A tryptophan on a loop forms the centre of this binding site on a 2Fe-2S ferredoxin-type domain-containing protein from Burkholderiales. The binder is a helical miniprotein of 91 residues.

Target sequence: MSYTVVLQPSGLRFAATPGRSLLRAGEDAGVVMPSSCRNGTCRTCLCRVVQGEVAHTIEWPGVSREEKAEGWILPCVAEARSDAVLDVPLAASFDG

Starting binder: SFNMPENAEKIAKIIEEGGMNPRLLDIFKKAAENPELVSKDDAEYFLDMVENAGPPQSLIDKMIELGIAKSEEEAEEILKDFAEALIGLFQ

Predicted structure:
């Protein structure tokens, strides 16, 4: 039902639940990724999928054709389709 | 025959029904009402989305279905020309 998402290089991880964007699922677990618009129209949250399957939830996200082919995604409008590893160098934990 | 406000309204409806991109939906709604309502930043964003992200196939297919374009190539050119026309308002 849910997938485990691991962020590298930090090693931070969170459960990706159905109906929640990766950005939001991370926040639910105290894991913060870069964001601004949070609706897929800017590129602040842009990151790359290293392993696993991720799908965007809108049809015209702010990601170029070339970037999509190389595995770049916008976590604010993306959901996991498997366990995944994402390259998010600026990910941080805000437990405290 | 292309008519910017009329076609902008039709394209806005397609984008809205598909939930494709909320910023682009706003751009097309403004263009349908009055192209001068579209900011320079929004016009440049639209051009970038057409050229680099590329319009989704579902939009292209609907533009052909509605007679806005005769082919995929023409649909893409229409969108590009539309963005450039909006940019042109800023000289």

All structures and binding changes here are computational predictions, not experimental observations.

The tryptophan, target Trp60, lies against binder Leu24, Met49, Val50, Pro55, Pro56 and Leu59. Hydrogen bonds reach it and the nearby target residues Glu59 and Arg65, while binder Pro22, Arg23 and Tyr45 meet a second target loop around Thr41. Each variant is built from and compared with the reference, meaning the best design so far.

## Variant 1

Is binding to the target lower or higher after F2P+F46L?

Prediction: Higher. Binder position 2, in a loop, and position 46, in helix 3, each lose an aromatic ring. Neither touches the target consistently before or after, so the contacts do not explain the gain, and neither edit can be credited alone. Both enter the reference.

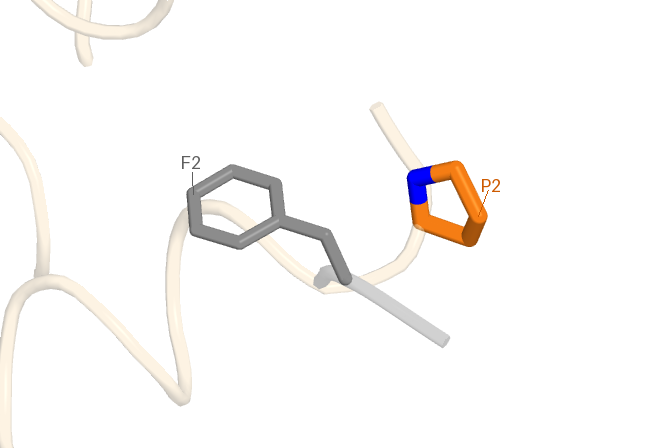
F2P, with the old binder laid onto the new pose, shows the old side chain in gray and the new in orange; target residues, blue in close-ups, are too distant to appear. These views use one predicted model apiece and draw its polar contacts as dashes; some don't hold up in repeat predictions, and the text doesn't count them.

## Variant 2

How does G19N affect complex formation?

Prediction: It is essentially unaffected. Binder Gly19, in a loop, grazes target Ile58. Asparagine adds an amide capable of hydrogen bonding, but here it only brushes target Ile58 and Glu59. The reference keeps glycine.

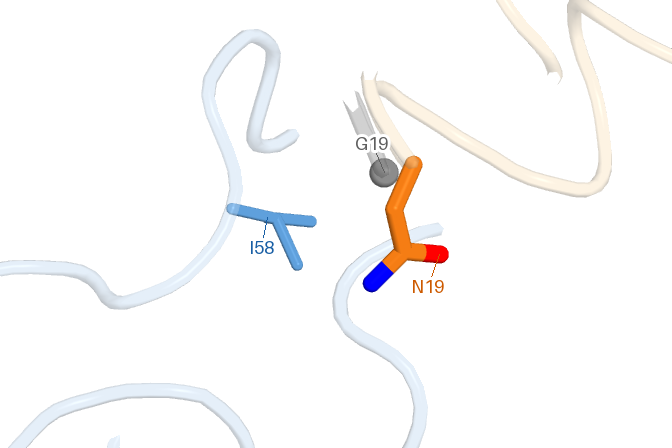
G19N beside target Ile58.

## Variant 3

What does P22K+M49F do to binding?

Prediction: It weakens binding greatly, and the reference stands. Binder Pro22 in helix 2 rests against target Asn39 and Thr41. Binder Met49 in helix 3 contacts target Trp60 and Gly62, and its backbone hydrogen-bonds to the tryptophan. The variant cannot be placed reliably. A rigid ring may not fit where methionine bends, or lysine may suit proline's place poorly.

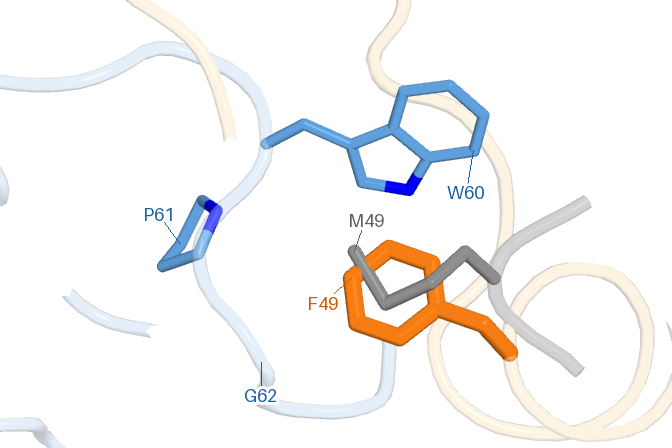
M49F with target Trp60, Pro61 and Gly62.

## Variant 4

Is M20I likely to make the binder stickier toward the target?

Prediction: No, likely far less sticky. In the reference, binder Met20 shares a backbone-to-backbone hydrogen bond with target Trp60; with isoleucine, the bound arrangement is uncertain. Both side chains are hydrophobic and similar in size, which suggests that this binder loop depends on methionine's unbranched shape. The edit is dropped.

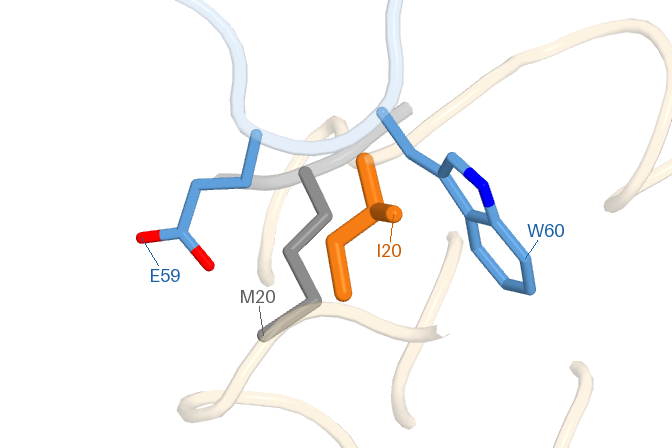
M20I near target Glu59 and Trp60.

## Variant 5

Claim: the M20F+L24Y+E51D variant and the reference bind about equally. True or false?

Prediction: False; the variant binds far worse and is set aside. Binder Met20 and Glu51 use their backbones to hydrogen-bond with target Trp60 and Arg65, respectively, and binder Leu24 in helix 2 lies against the tryptophan. No dependable pose emerges after the edits. Two added rings could crowd the pocket, though no single cause is isolated.

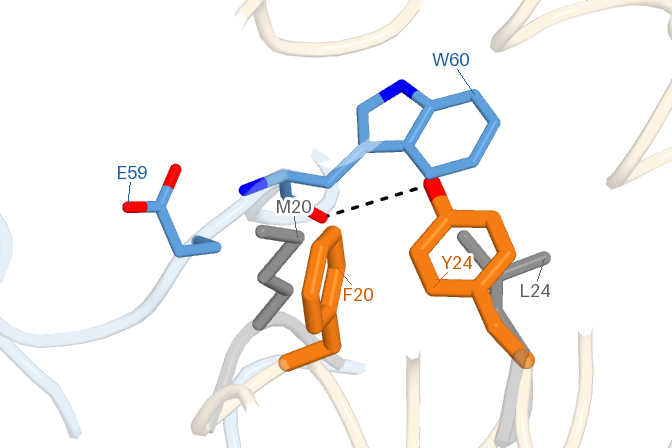
M20F+L24Y with target Glu59 and Trp60.

## Variant 6

Does M20E+E51Q+N52F reduce binding?

Prediction: Yes, sharply, so the reference is unchanged. All three binder positions make backbone hydrogen bonds beforehand: Met20 with target Trp60, and Glu51 and Asn52 in helix 3 with target Arg65. Their new contacts are uncertain. One possible cost is the replacement of a nonpolar methionine by a negative charge near target Glu59.

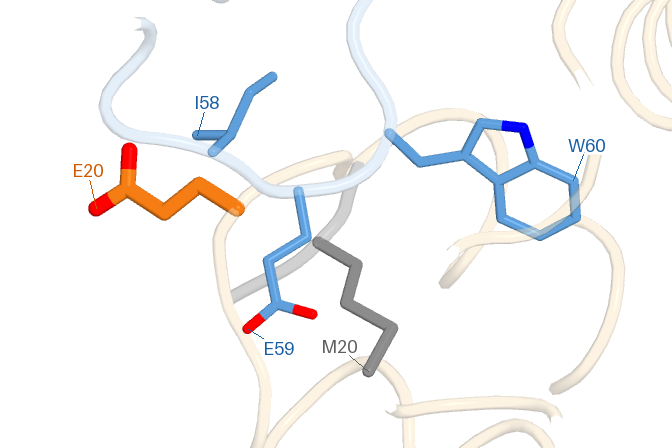
M20E, laid onto the reference pose, with target Ile58, Glu59 and Trp60.

## Variant 7

Is binding lower or higher after P55E+P56G?

Prediction: Much lower. Both prolines of this binder loop press against target Trp60, and Pro56 also meets target Glu59. The variant has no trustworthy pose. Proline supplies a nonpolar ring and restrains the backbone, so a charged glutamate and a flexible glycine plausibly loosen this wall of the pocket. The prolines stay.

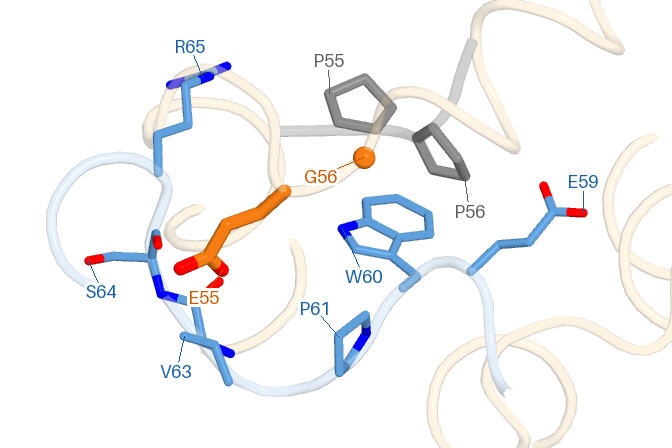
P55E+P56G, laid onto the reference pose, with target residues including Glu59, Trp60 and Arg65.

## Variant 8

What outcome is expected for complex formation after A53I?

Prediction: It is disfavoured. Binder Ala53, at the end of helix 3, lightly touches target Trp60, Pro61, Val63, Ser64 and Arg65. Isoleucine makes firmer contact with target Gly62 and Val63, but binder Glu51 and Asn52 lose their backbone hydrogen bonds to target Arg65. The branched side chain seems to gain packing at the expense of backbone alignment. Alanine remains.

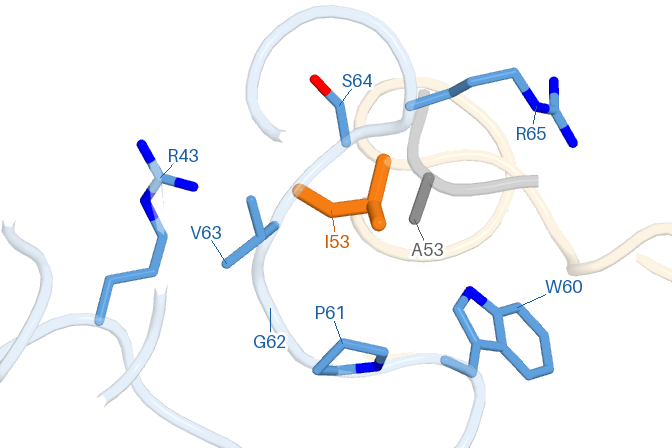
A53I among target residues including Gly62, Val63 and Arg65.

## Variant 9

What does M20F alone do to binding?

Prediction: It weakens binding greatly. Binder Phe20 lies against target Glu59 and Trp60 but lacks methionine's backbone hydrogen bond to the latter. Binder Asn21 loses its hydrogen bond and packing with that tryptophan, and binder Pro22 leaves target Thr41, although binder Gly19 gains a backbone bond with target Glu59. The ring apparently displaces the surrounding loop. The edit is not kept.

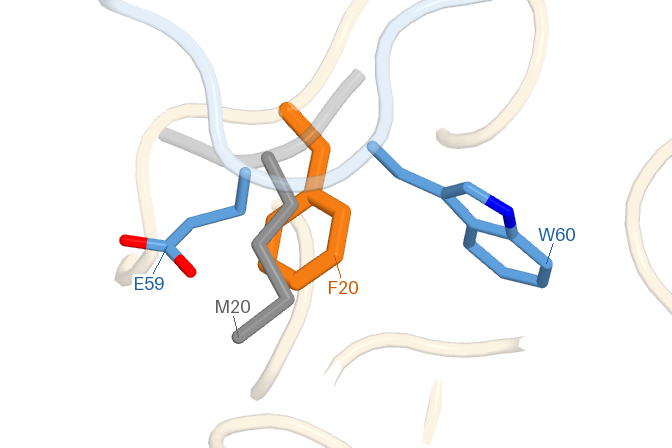
M20F beside target Glu59 and Trp60.

## Variant 10

Is P22T+P55L+P56K likely to make the binder stickier?

Prediction: No, likely much less sticky, and the reference holds. The edits remove binder Pro22 from beside target Asn39 and Thr41, and binder Pro55 and Pro56 from beside target Trp60. Where the replacements sit is unclear. Losing compact, rigid residues at both target loops may be responsible, but their shares cannot be separated.

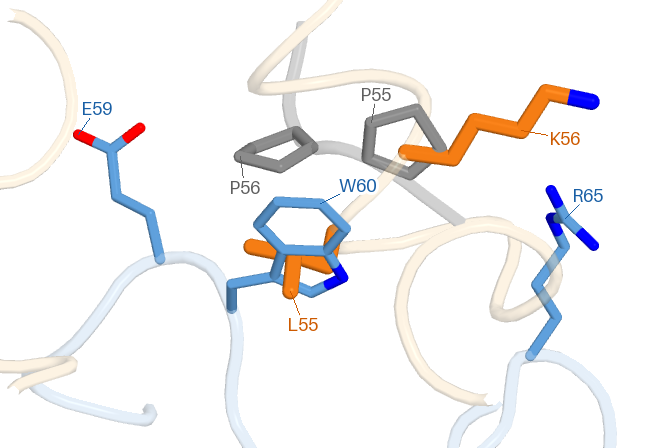
P55L+P56K, laid onto the reference pose, with target Glu59, Trp60 and Arg65.

## Variant 11

Claim: G19Y+N21H+G54D leaves binding about equal to the reference. True or false?

Prediction: False; the variant binds far worse and is discarded. In the binder's loops, Gly19 skims target Ile58, Asn21 touches target Trp60 and hydrogen-bonds to its backbone, and Gly54 bonds to that tryptophan through its own backbone. The new arrangement is unresolved. Histidine may miss asparagine's bonding geometry, and larger residues may strain the glycine sites.

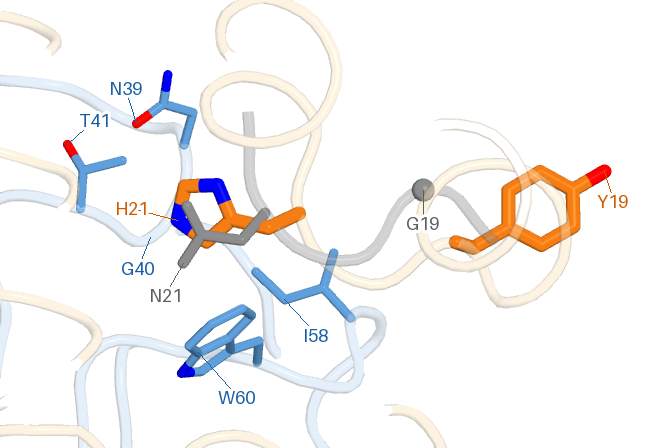
G19Y+N21H with target Asn39, Gly40, Thr41, Ile58 and Trp60.

## Variant 12

Does M49S+G54M reduce binding?

Prediction: Yes, severely. Binder Met49 and Gly54 both direct backbone hydrogen bonds to target Trp60, and the methionine also lies against it. No reliable complex is modelled for the variant. Small, polar serine probably covers the tryptophan poorly, while a side chain at position 54 may distort the binder loop. Neither edit is retained.

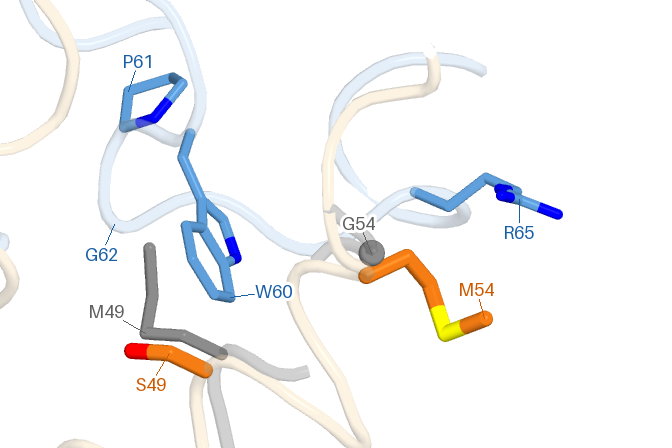
M49S+G54M with target Trp60, Pro61, Gly62 and Arg65.

## Variant 13

Is binding lower or higher after R23K?

Prediction: Higher, and the edit joins the reference. Binder position 23 in helix 2 rests against target Thr41 with either residue and keeps its positive charge. Lysine's smaller tip may fit more easily than arginine's broad guanidinium group, but the unchanged contact does not explain the gain.

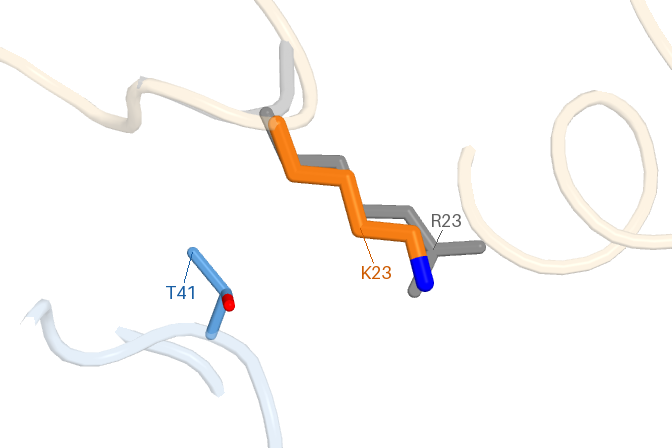
R23K beside target Thr41.

## Variant 14

How does complex formation respond to I15A+P56R?

Prediction: It is strongly disfavoured, so the reference stays. Binder Ile15 in helix 1 only just reaches target Trp60, while binder Pro56 sits against both that residue and target Glu59. The variant's placement is uncertain. Arginine could in principle pair with the glutamate, but any such benefit seems outweighed by losing proline, shortening position 15, or both.

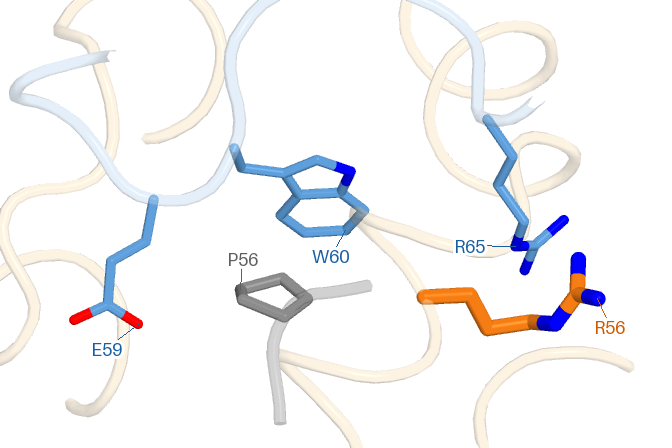
P56R, laid onto the reference pose, with target Glu59, Trp60 and Arg65.

## Variant 15

What does E9K+I15M+G19N do to binding?

Prediction: It strengthens binding, and all three edits are carried forward. Binder Met15 settles against target Trp60, which the shorter isoleucine only grazes. Binder Asn19 replaces glycine's faint touch on target Ile58 with a hydrogen bond to the backbone of target Thr57 and a backbone-to-backbone bond with target Glu59. Binder position 9 in helix 1 reverses charge, with no lasting target contact either way. Since G19N alone is neutral in variant 2, its new bonds may depend on the surrounding edits; no one change can claim the gain.

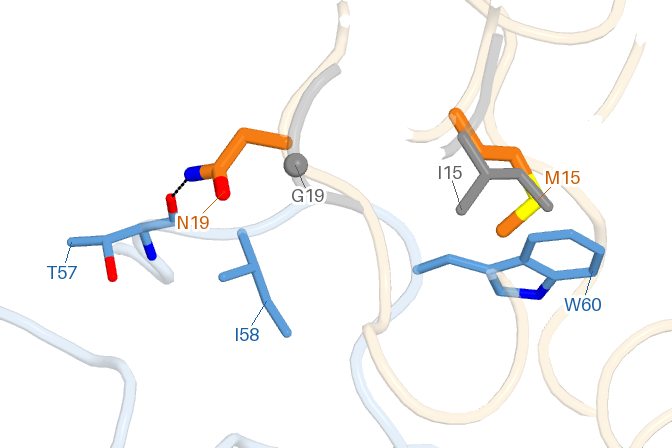
I15M+G19N with target Thr57, Ile58 and Trp60.

## Variant 16

Is E51D+A53P likely to make the binder stickier?

Prediction: No, likely unchanged. Binder Asp51 preserves glutamate's backbone hydrogen bond to target Arg65. Binder Pro53 firms up alanine's light contacts with target Trp60, Val63 and Ser64 and adds a backbone bond to the arginine. Binder Asn52 gains packing with target Ser64 and Arg65, and now bonds to the arginine's backbone through its side chain instead of its backbone. The rearrangement appears to be an even trade and is not adopted.

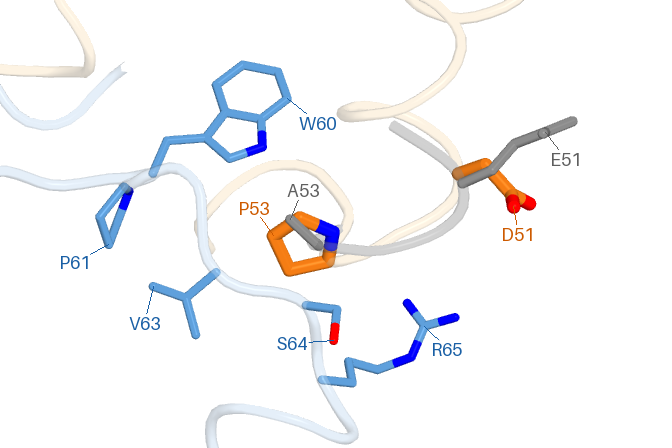
E51D+A53P with target Trp60, Pro61, Val63, Ser64 and Arg65.

## What the target wants

The best design is variant 15, which carries F2P+E9K+I15M+G19N+R23K+F46L. It is predicted to bind far better than the start, with a confidently modelled interface.

Final binder: SPNMPENAKKIAKIMEEGNMNPKLLDIFKKAAENPELVSKDDAEYLLDMVENAGPPQSLIDKMIELGIAKSEEEAEEILKDFAEALIGLFQ

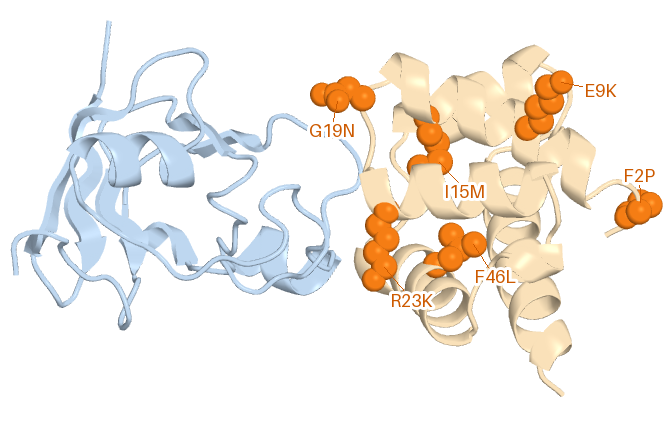
The final complex, with the target pale blue, the binder pale orange and side chains that differ from the start as orange spheres.

The predictions favour a closely fitted, nonaromatic pocket around target Trp60. The binder builds it from flexible Met15 and Met49, aliphatic Leu24, Val50 and Leu59, and rigid Pro55 and Pro56, with Gly54 supplying a backbone hydrogen bond.

They also favour hydrogen bonds along that stretch of the target: binder Asn19 and Asn21 to its backbone, binder Ser58 to target Glu59, and the backbones of binder residues 51 and 52 to target Arg65. At target Thr41, the binder offers compact Pro22, a hydrogen bond from Tyr45, and lysine in preference to arginine at position 23.

The clearest substitutions to avoid are isoleucine or phenylalanine for binder Met20, and isoleucine for binder Ala53. Every variant replacing binder Pro22, Met49, Gly54, Pro55 or Pro56 is also predicted to bind far worse, although those positions change only in combinations. Added contact alone does not assure a predicted gain, particularly when neighbouring hydrogen bonds are lost.